Mutating a minibinder against a Type VII secretion protein

The target was a Type VII secretion protein from Oscillospiraceae, possibly a single domain of it: MANTTELFINPEAVRALANQFQALANRMNNTLMGISSEIASTESTYQAQSATDMREKFEEVKQKIEQFVEYLRKVATYLVQNVADPADVVDQIASQNVASISKPQ

The starting binder was: SAIERLIDDFREAVRLVVELLEIAKTHPSVRRLLRETLEELREAVDKFEELEEVFKDSDPEAASDIREFREELESILEDLERALNS

Co-folded model of the target and the binder:
């Protein structure tokens, strides 16, 4: 059993967090598509010039939010590869060492 | 609405970033990733002024919600930056 905070030592908790980052990234992409649909829906009530300006302004915002979404996915991948996977190896080694010593710490 | 969903999504992002901060205490490369993520979050939040303008005429209530949430997020970002540097 590790002697630090449980989140950093518990690989399953870290994997669950990574899954939440991925789920959020997917959800945000869907939300951005929903906003695009709302803008398209309001174009029927706007003059063509205003609708074009609104769409162009939103595209700039959307592109930046999509960059943030990609960083959420990077966080998820990083947590699995560099925190959860190595913590599994450390936990396995610690369990073997404790058993070979035959005493709890 | 889709705007309300976006606001909720960013609230969840903040919650997850706070959990990431705990891991960063013992994993220095997670601290670097967290710093980069906060930079991207700040840049996205900066675009909320433009997002407000997108809806100002067509959905003033959504524009107002975006503005209020941006102010909330800016305060939270300051707190997260402080926590990251402590």
């Amino acid at each position: 059993m590790a002697n630090t905070t449980e989140l950093f030592i518990n690989p399953e908790a870290v994997r669950a967090l990574a899954n939440q980052f991925q789920a959020l990234a997917n959800r945000m992409n869907n939300t951005l598509m929903g906003i695009s649909s709302e803008i398209a829906s309001t174009e029927s009530t706007y003059q063509a010039q205003s609708a074009t300006d609104m769409r162009e302004k939103f595209e700039e915002v959307k592109q930046k939010i999509e960059q943030f979404v990609e960083y959420l996915r990077k966080v998820a991948t990083y947590l699995v590869q560099n925190v959860a996977d190595p913590a599994d190896v450390v936990d396995q080694i610690a369990s073997q060492n404790v058993a070979s010593i035959s005493k709890p710490q | 609405s889709a705007i309300e969903r976006l606001i909720d999504d960013f609230r969840e992002a903040v919650r997850l970033v706070v959990e990431l901060l705990e891991i960063a205490k013992t994993h220095p490369s997670v601290r670097r990733l967290l710093r980069e993520t906060l930079e991207e979050l700040r840049e996205a939040v900066d675009k909320f002024e433009e997002l407000e303008e997108v809806f100002k005429d067509s959905d003033p209530e959504a524009a107002s919600d975006i503005r209020e949430f941006r102010e909330e997020l800016e305060s939270i970002l300051e707190d997260l930056e402080r926590a990251l540097n402590s």

Every structure and binding outcome here came from computation, not from measurement.

Mutant 1. L16Y changed a leucine in the binder's first helix that lay against target Q20, F21 and L24. Predicted affinity decreased, so the starting design remained the reference, the running best. The tyrosine kept those partners and reached target L17, but binder R15 lost its hydrogen bond to target Q20. The larger ring may have disturbed its neighbours.

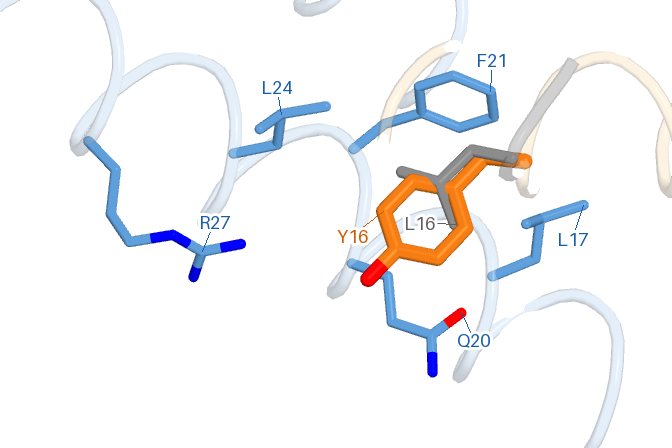
L16Y beside target L17, Q20, F21 and L24, with the old side chain gray, the new one orange and target residues blue. Dashes in these pictures mark polar contacts in a single prediction; the text counts only contacts that most of the models share.

Mutant 2. A24D and E50A came together. Binder A24, in the first helix, had no lasting target contact, while E50, in the second, sat near the like charge of target E60. Predicted affinity fell sharply. D24 still had no steady partner, and A50 only grazed target K57 and V61. Any relief of repulsion was apparently outweighed, perhaps because aspartate suits helices poorly, but neither mutation was tested alone.

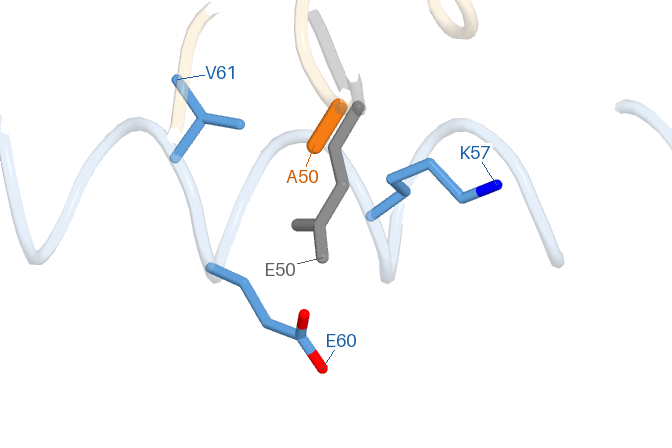
E50A with target K57, E60 and V61.

Mutant 3. V30L enlarged a second-helix residue resting on target Y78. Predicted affinity was essentially unchanged, and the reference stayed. The leucine still met Y78 and added a hydrogen bond involving the backbone, while binder S29 lost its own bond to that tyrosine. Gains and losses may have cancelled.

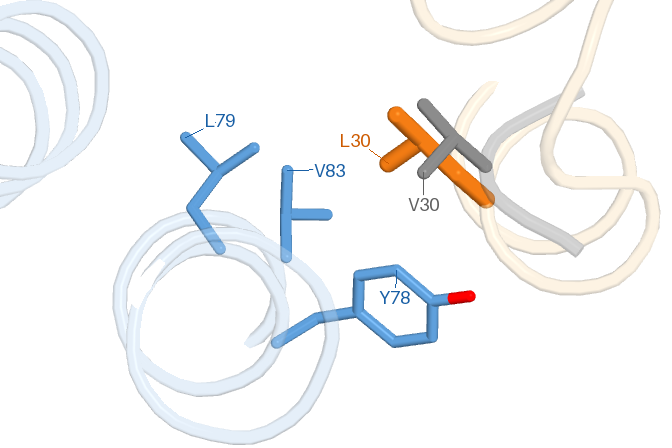
V30L with target Y78, L79 and V83.

Mutant 4. E40I replaced a second-helix glutamate lying across target F68 and Y71. The result was a large decrease in predicted affinity. Isoleucine touched both rings too, so the local contacts did not explain it, although binder I3 and F55 lost touch with target I35. This position may prefer a long, flexible side chain with a polar tip.

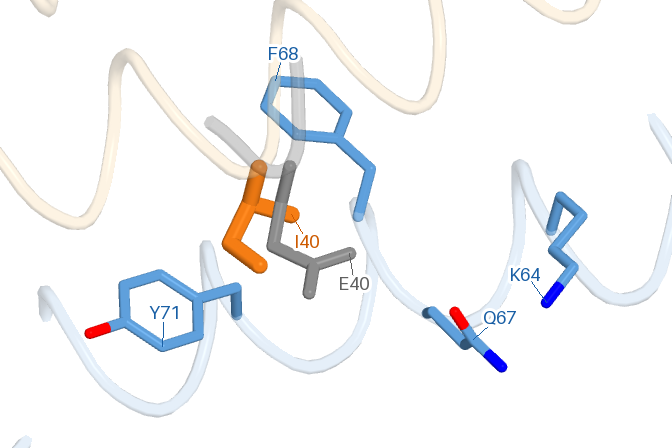
E40I with target K64, F68 and Y71.

Mutant 5. E19R reversed the charge of a first-helix residue that touched target L17. Predicted affinity increased, and this mutant became the reference. Arginine met the same leucine, and no new contact accounted for the gain. Its long carbon chain can cover a hydrophobic neighbour, and its positive charge may have helped an acidic binder approach a slightly acidic target.

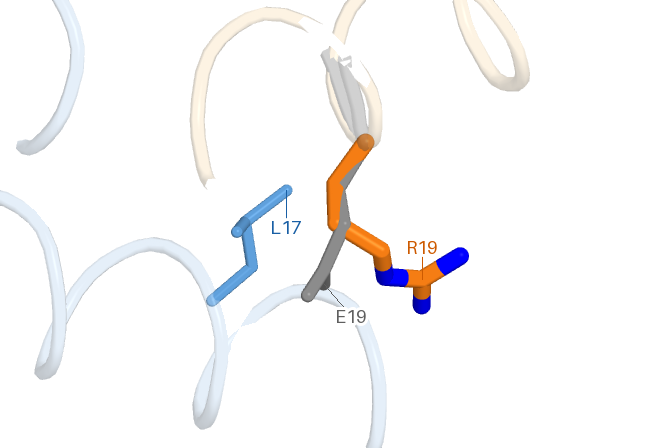
E19R with target L17.

Mutant 6. D9N neutralized a first-helix aspartate that touched target L24 and M28, formed a salt bridge with R27 and hydrogen-bonded to T31. Predicted affinity held steady, leaving the reference in place. Asparagine kept only M28 and the T31 bond, while binder E53 gained a salt bridge to target K57. The original bridge seemed replaceable.

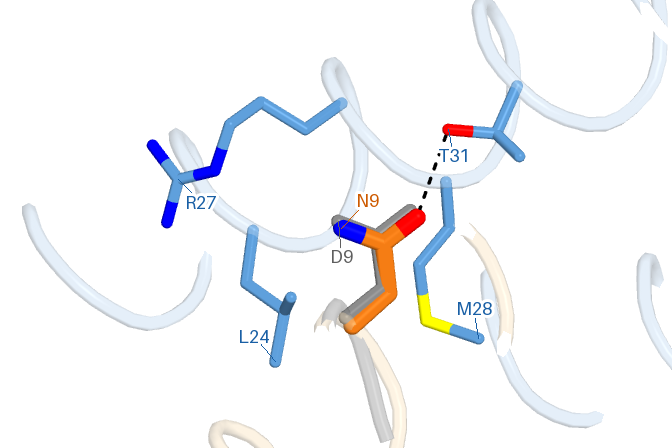
D9N with target L24, R27, M28 and T31.

Mutant 7. D9E lengthened that same aspartate, and S29A trimmed a second-helix serine that only brushed target Y78. There was no clear change in predicted affinity, and neither mutation was kept. Binder E9 lay against target L24, R27 and M28 and retained the T31 bond, while A29 rested on target Y78. Binder E12 took over the salt bridge to target R27, which may have compensated.

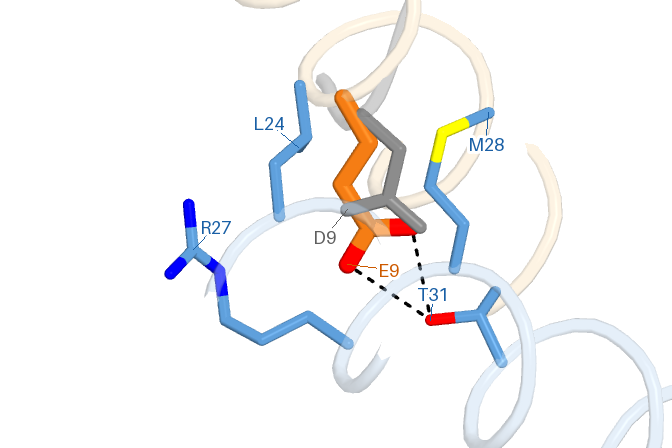
D9E with target L24, R27, M28 and T31.

Mutant 8. L41F and F55L swapped side chains within the second helix, where L41 touched target F68 and F55 touched target I35 and I39. Predicted affinity dropped steeply. Binder F41 still reached F68, but L55 made no lasting contact. Leucine may have been too short at 55, or phenylalanine too bulky at 41; the pair could not separate these explanations.

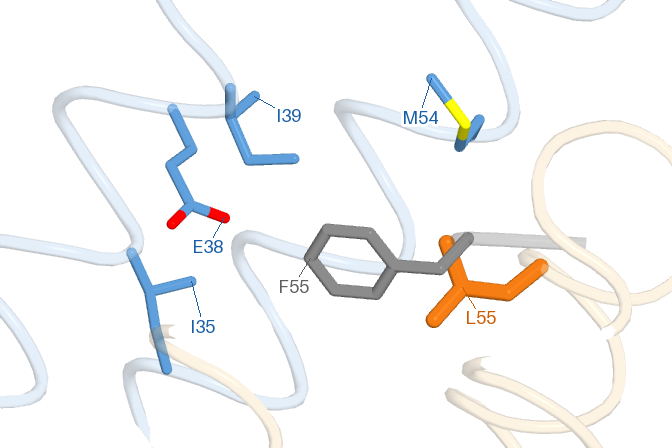
F55L with target I35, I39 and M54.

Mutant 9. E43D shortened a second-helix glutamate salt-bridged to target K64, and L51Y enlarged a leucine set against target F58 and V61. Together they greatly decreased predicted affinity. Binder D43 no longer held the lysine, while Y51 kept the leucine's partners. Lost reach, a bulky polar ring on a hydrophobic patch, or both could have been responsible.

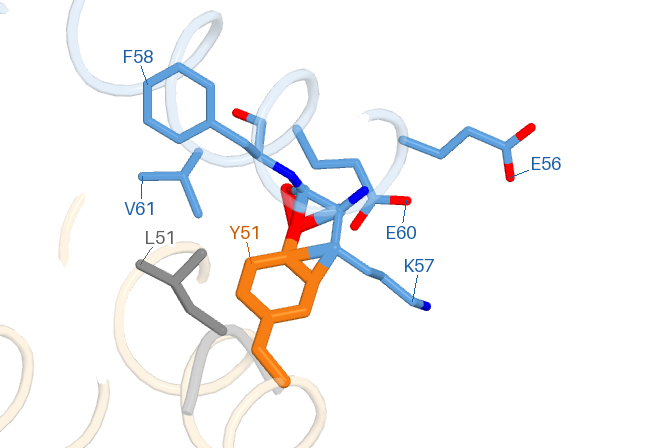
L51Y with target K57, F58 and V61, the old binder overlaid on the new pose.

Mutant 10. D9L put a hydrophobic residue in place of the aspartate bonded to target R27 and T31. Predicted affinity stayed level, and the reference was retained. Leucine gave up both polar bonds but lay against target L24, R27 and M28, and binder E12 again paired with R27. Hydrophobic contact could apparently stand in for polar bonding here.

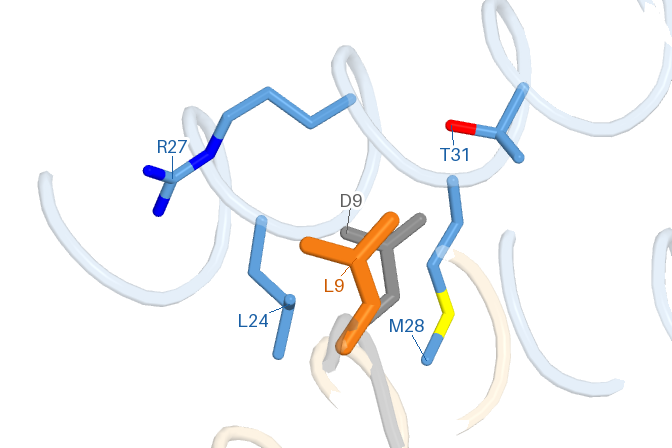
D9L with target L24, R27, M28 and T31.

Mutant 11. L20R altered a first-helix leucine nestled among target F21, V75 and L79. Predicted affinity decreased dramatically. No reliable bound arrangement emerged, so new contacts could not be read. The likely cause was the cost of burying a charge among hydrophobic side chains.

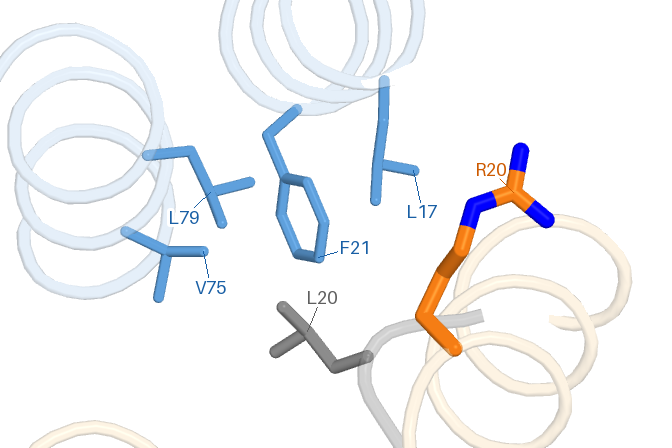
L20R with target F21, V75 and L79, the mutant overlaid on the reference pose.

Mutant 12. A2S and E40D were combined. Binder A2, at the start of the first helix, touched target G34, I35 and E38, with a backbone hydrogen bond to E38; binder E40 rested on target Y71. A large fall in predicted affinity followed. S2 kept I35 and a bond to E38, and D40 kept Y71, but binder E43 and K47 lost their packing against target K64 and V61, respectively. Shortening residue 40 may have unsettled the second helix, though the serine could have contributed.

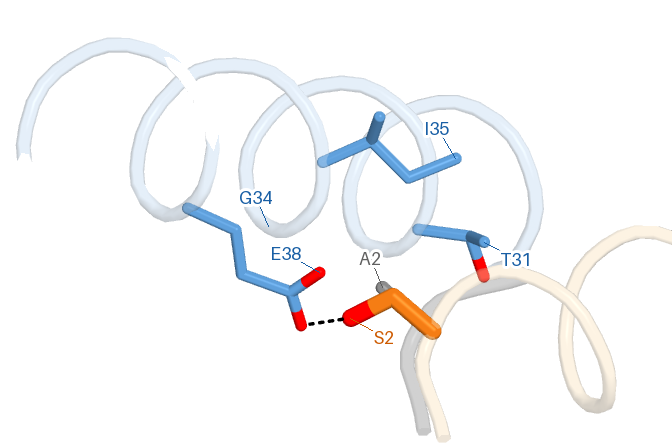
A2S with target G34, I35 and E38.

Mutant 13. A13V enlarged a first-helix alanine touching target F68, and E40Q removed the charge from the glutamate on target Y71. Predicted affinity rose, making this the new reference, with E19R carried along. Binder V13 reached target L24 and M28 as well as F68, and Q40 lay on both F68 and Y71. Valine probably filled spare hydrophobic space, while glutamine preserved the length and polarity that isoleucine lacked. Their separate contributions remained unknown.

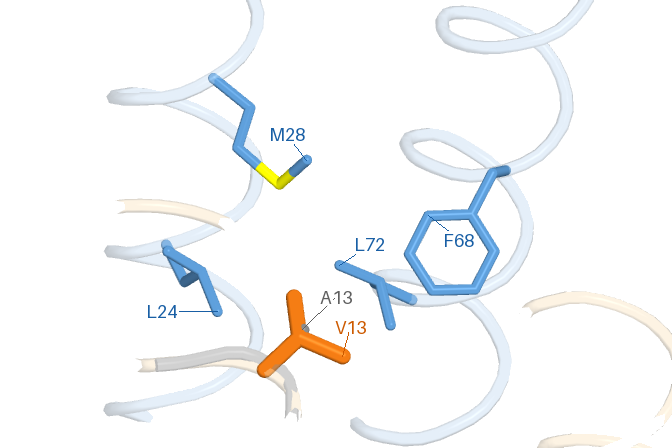
A13V with target L24, M28 and F68.

Mutant 14. S29T and L41R changed the second helix, where S29 had a backbone hydrogen bond with target Y78 and L41 touched target F68. Predicted affinity decreased heavily, and the model found no dependable placement for the binder. A charge forced against F68 seemed the likelier cause, although threonine was never tested alone.

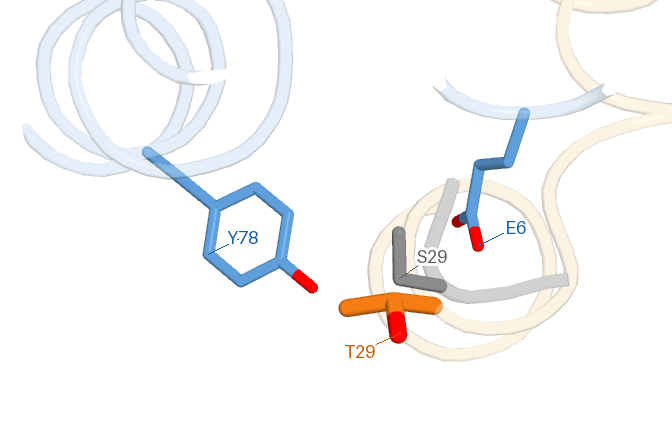
S29T with target E6 and Y78, the mutant overlaid on the reference pose.

Mutant 15. D9F and L41F introduced aromatic rings where the aspartate met target R27, M28 and T31 and the leucine met target F68. Predicted affinity ended far lower. Binder F41 kept F68, and F9 reached target L24, M28, F68 and L72, but binder F10 and V13 both lost target M28. The rings may have crowded the hydrophobic core of the interface. L41F also appeared in mutant 8, making it a suspect without isolating it.

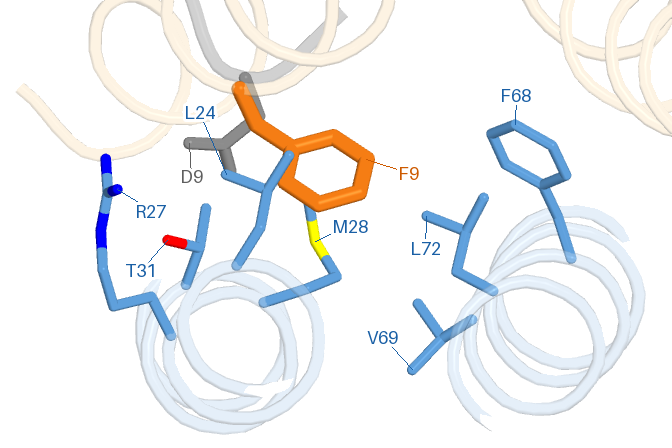
D9F with target L24, M28, F68 and L72.

Mutant 16. V30N made polar a valine that now only skimmed target V83. Predicted affinity barely moved, and the reference stood. Asparagine lay against target Y78 and hydrogen-bonded to it, perhaps merely replacing bonds it would otherwise make with water.

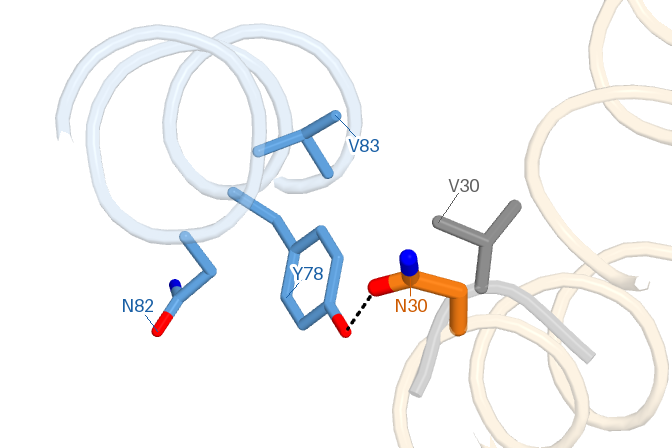
V30N with target Y78 and V83.

The best design overall was mutant 13, carrying A13V, E19R and E40Q, with a large increase in predicted affinity over the start: SAIERLIDDFREVVRLVVRLLEIAKTHPSVRRLLRETLEQLREAVDKFEELEEVFKDSDPEAASDIREFREELESILEDLERALNS

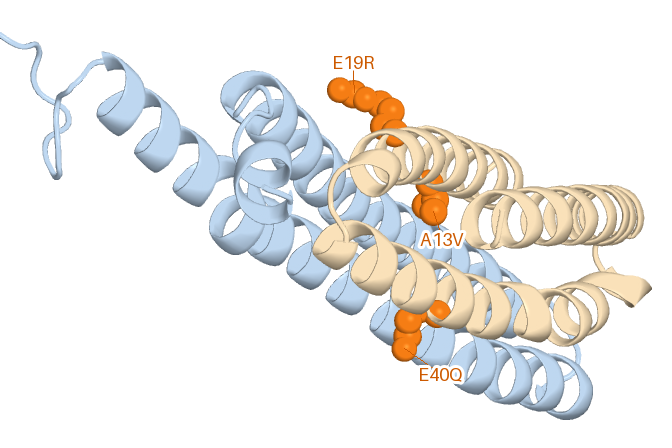
The final complex, with the target pale blue, the binder pale orange and side chains that differ from the start as orange spheres.

For this target, the predictions favored hydrophobic coverage from both binder helices. In the first, L20 met target F21, V75 and L79, L16 met target F21 and L24, and F10 and V13 covered target M28 and F68. In the second, L41 met target F68, L51 met target F58 and V61, and F55 met target I35, I39 and M54.

Alongside that core, the predictions favored arginine at binder position 19, near target L17 and Q20, and a long polar side chain at 40, over target F68 and Y71. Binder position 9 tolerated several medium-sized residues, and position 30 accepted leucine or asparagine, all without predicted gain. The changes to avoid were a charge at 20, tyrosine at 16 and isoleucine at 40. Paired mutations also argued, less certainly, against charge or bulk at 41, tyrosine at 51, aspartate at 24 and shorter side chains at 40, 43 and 55.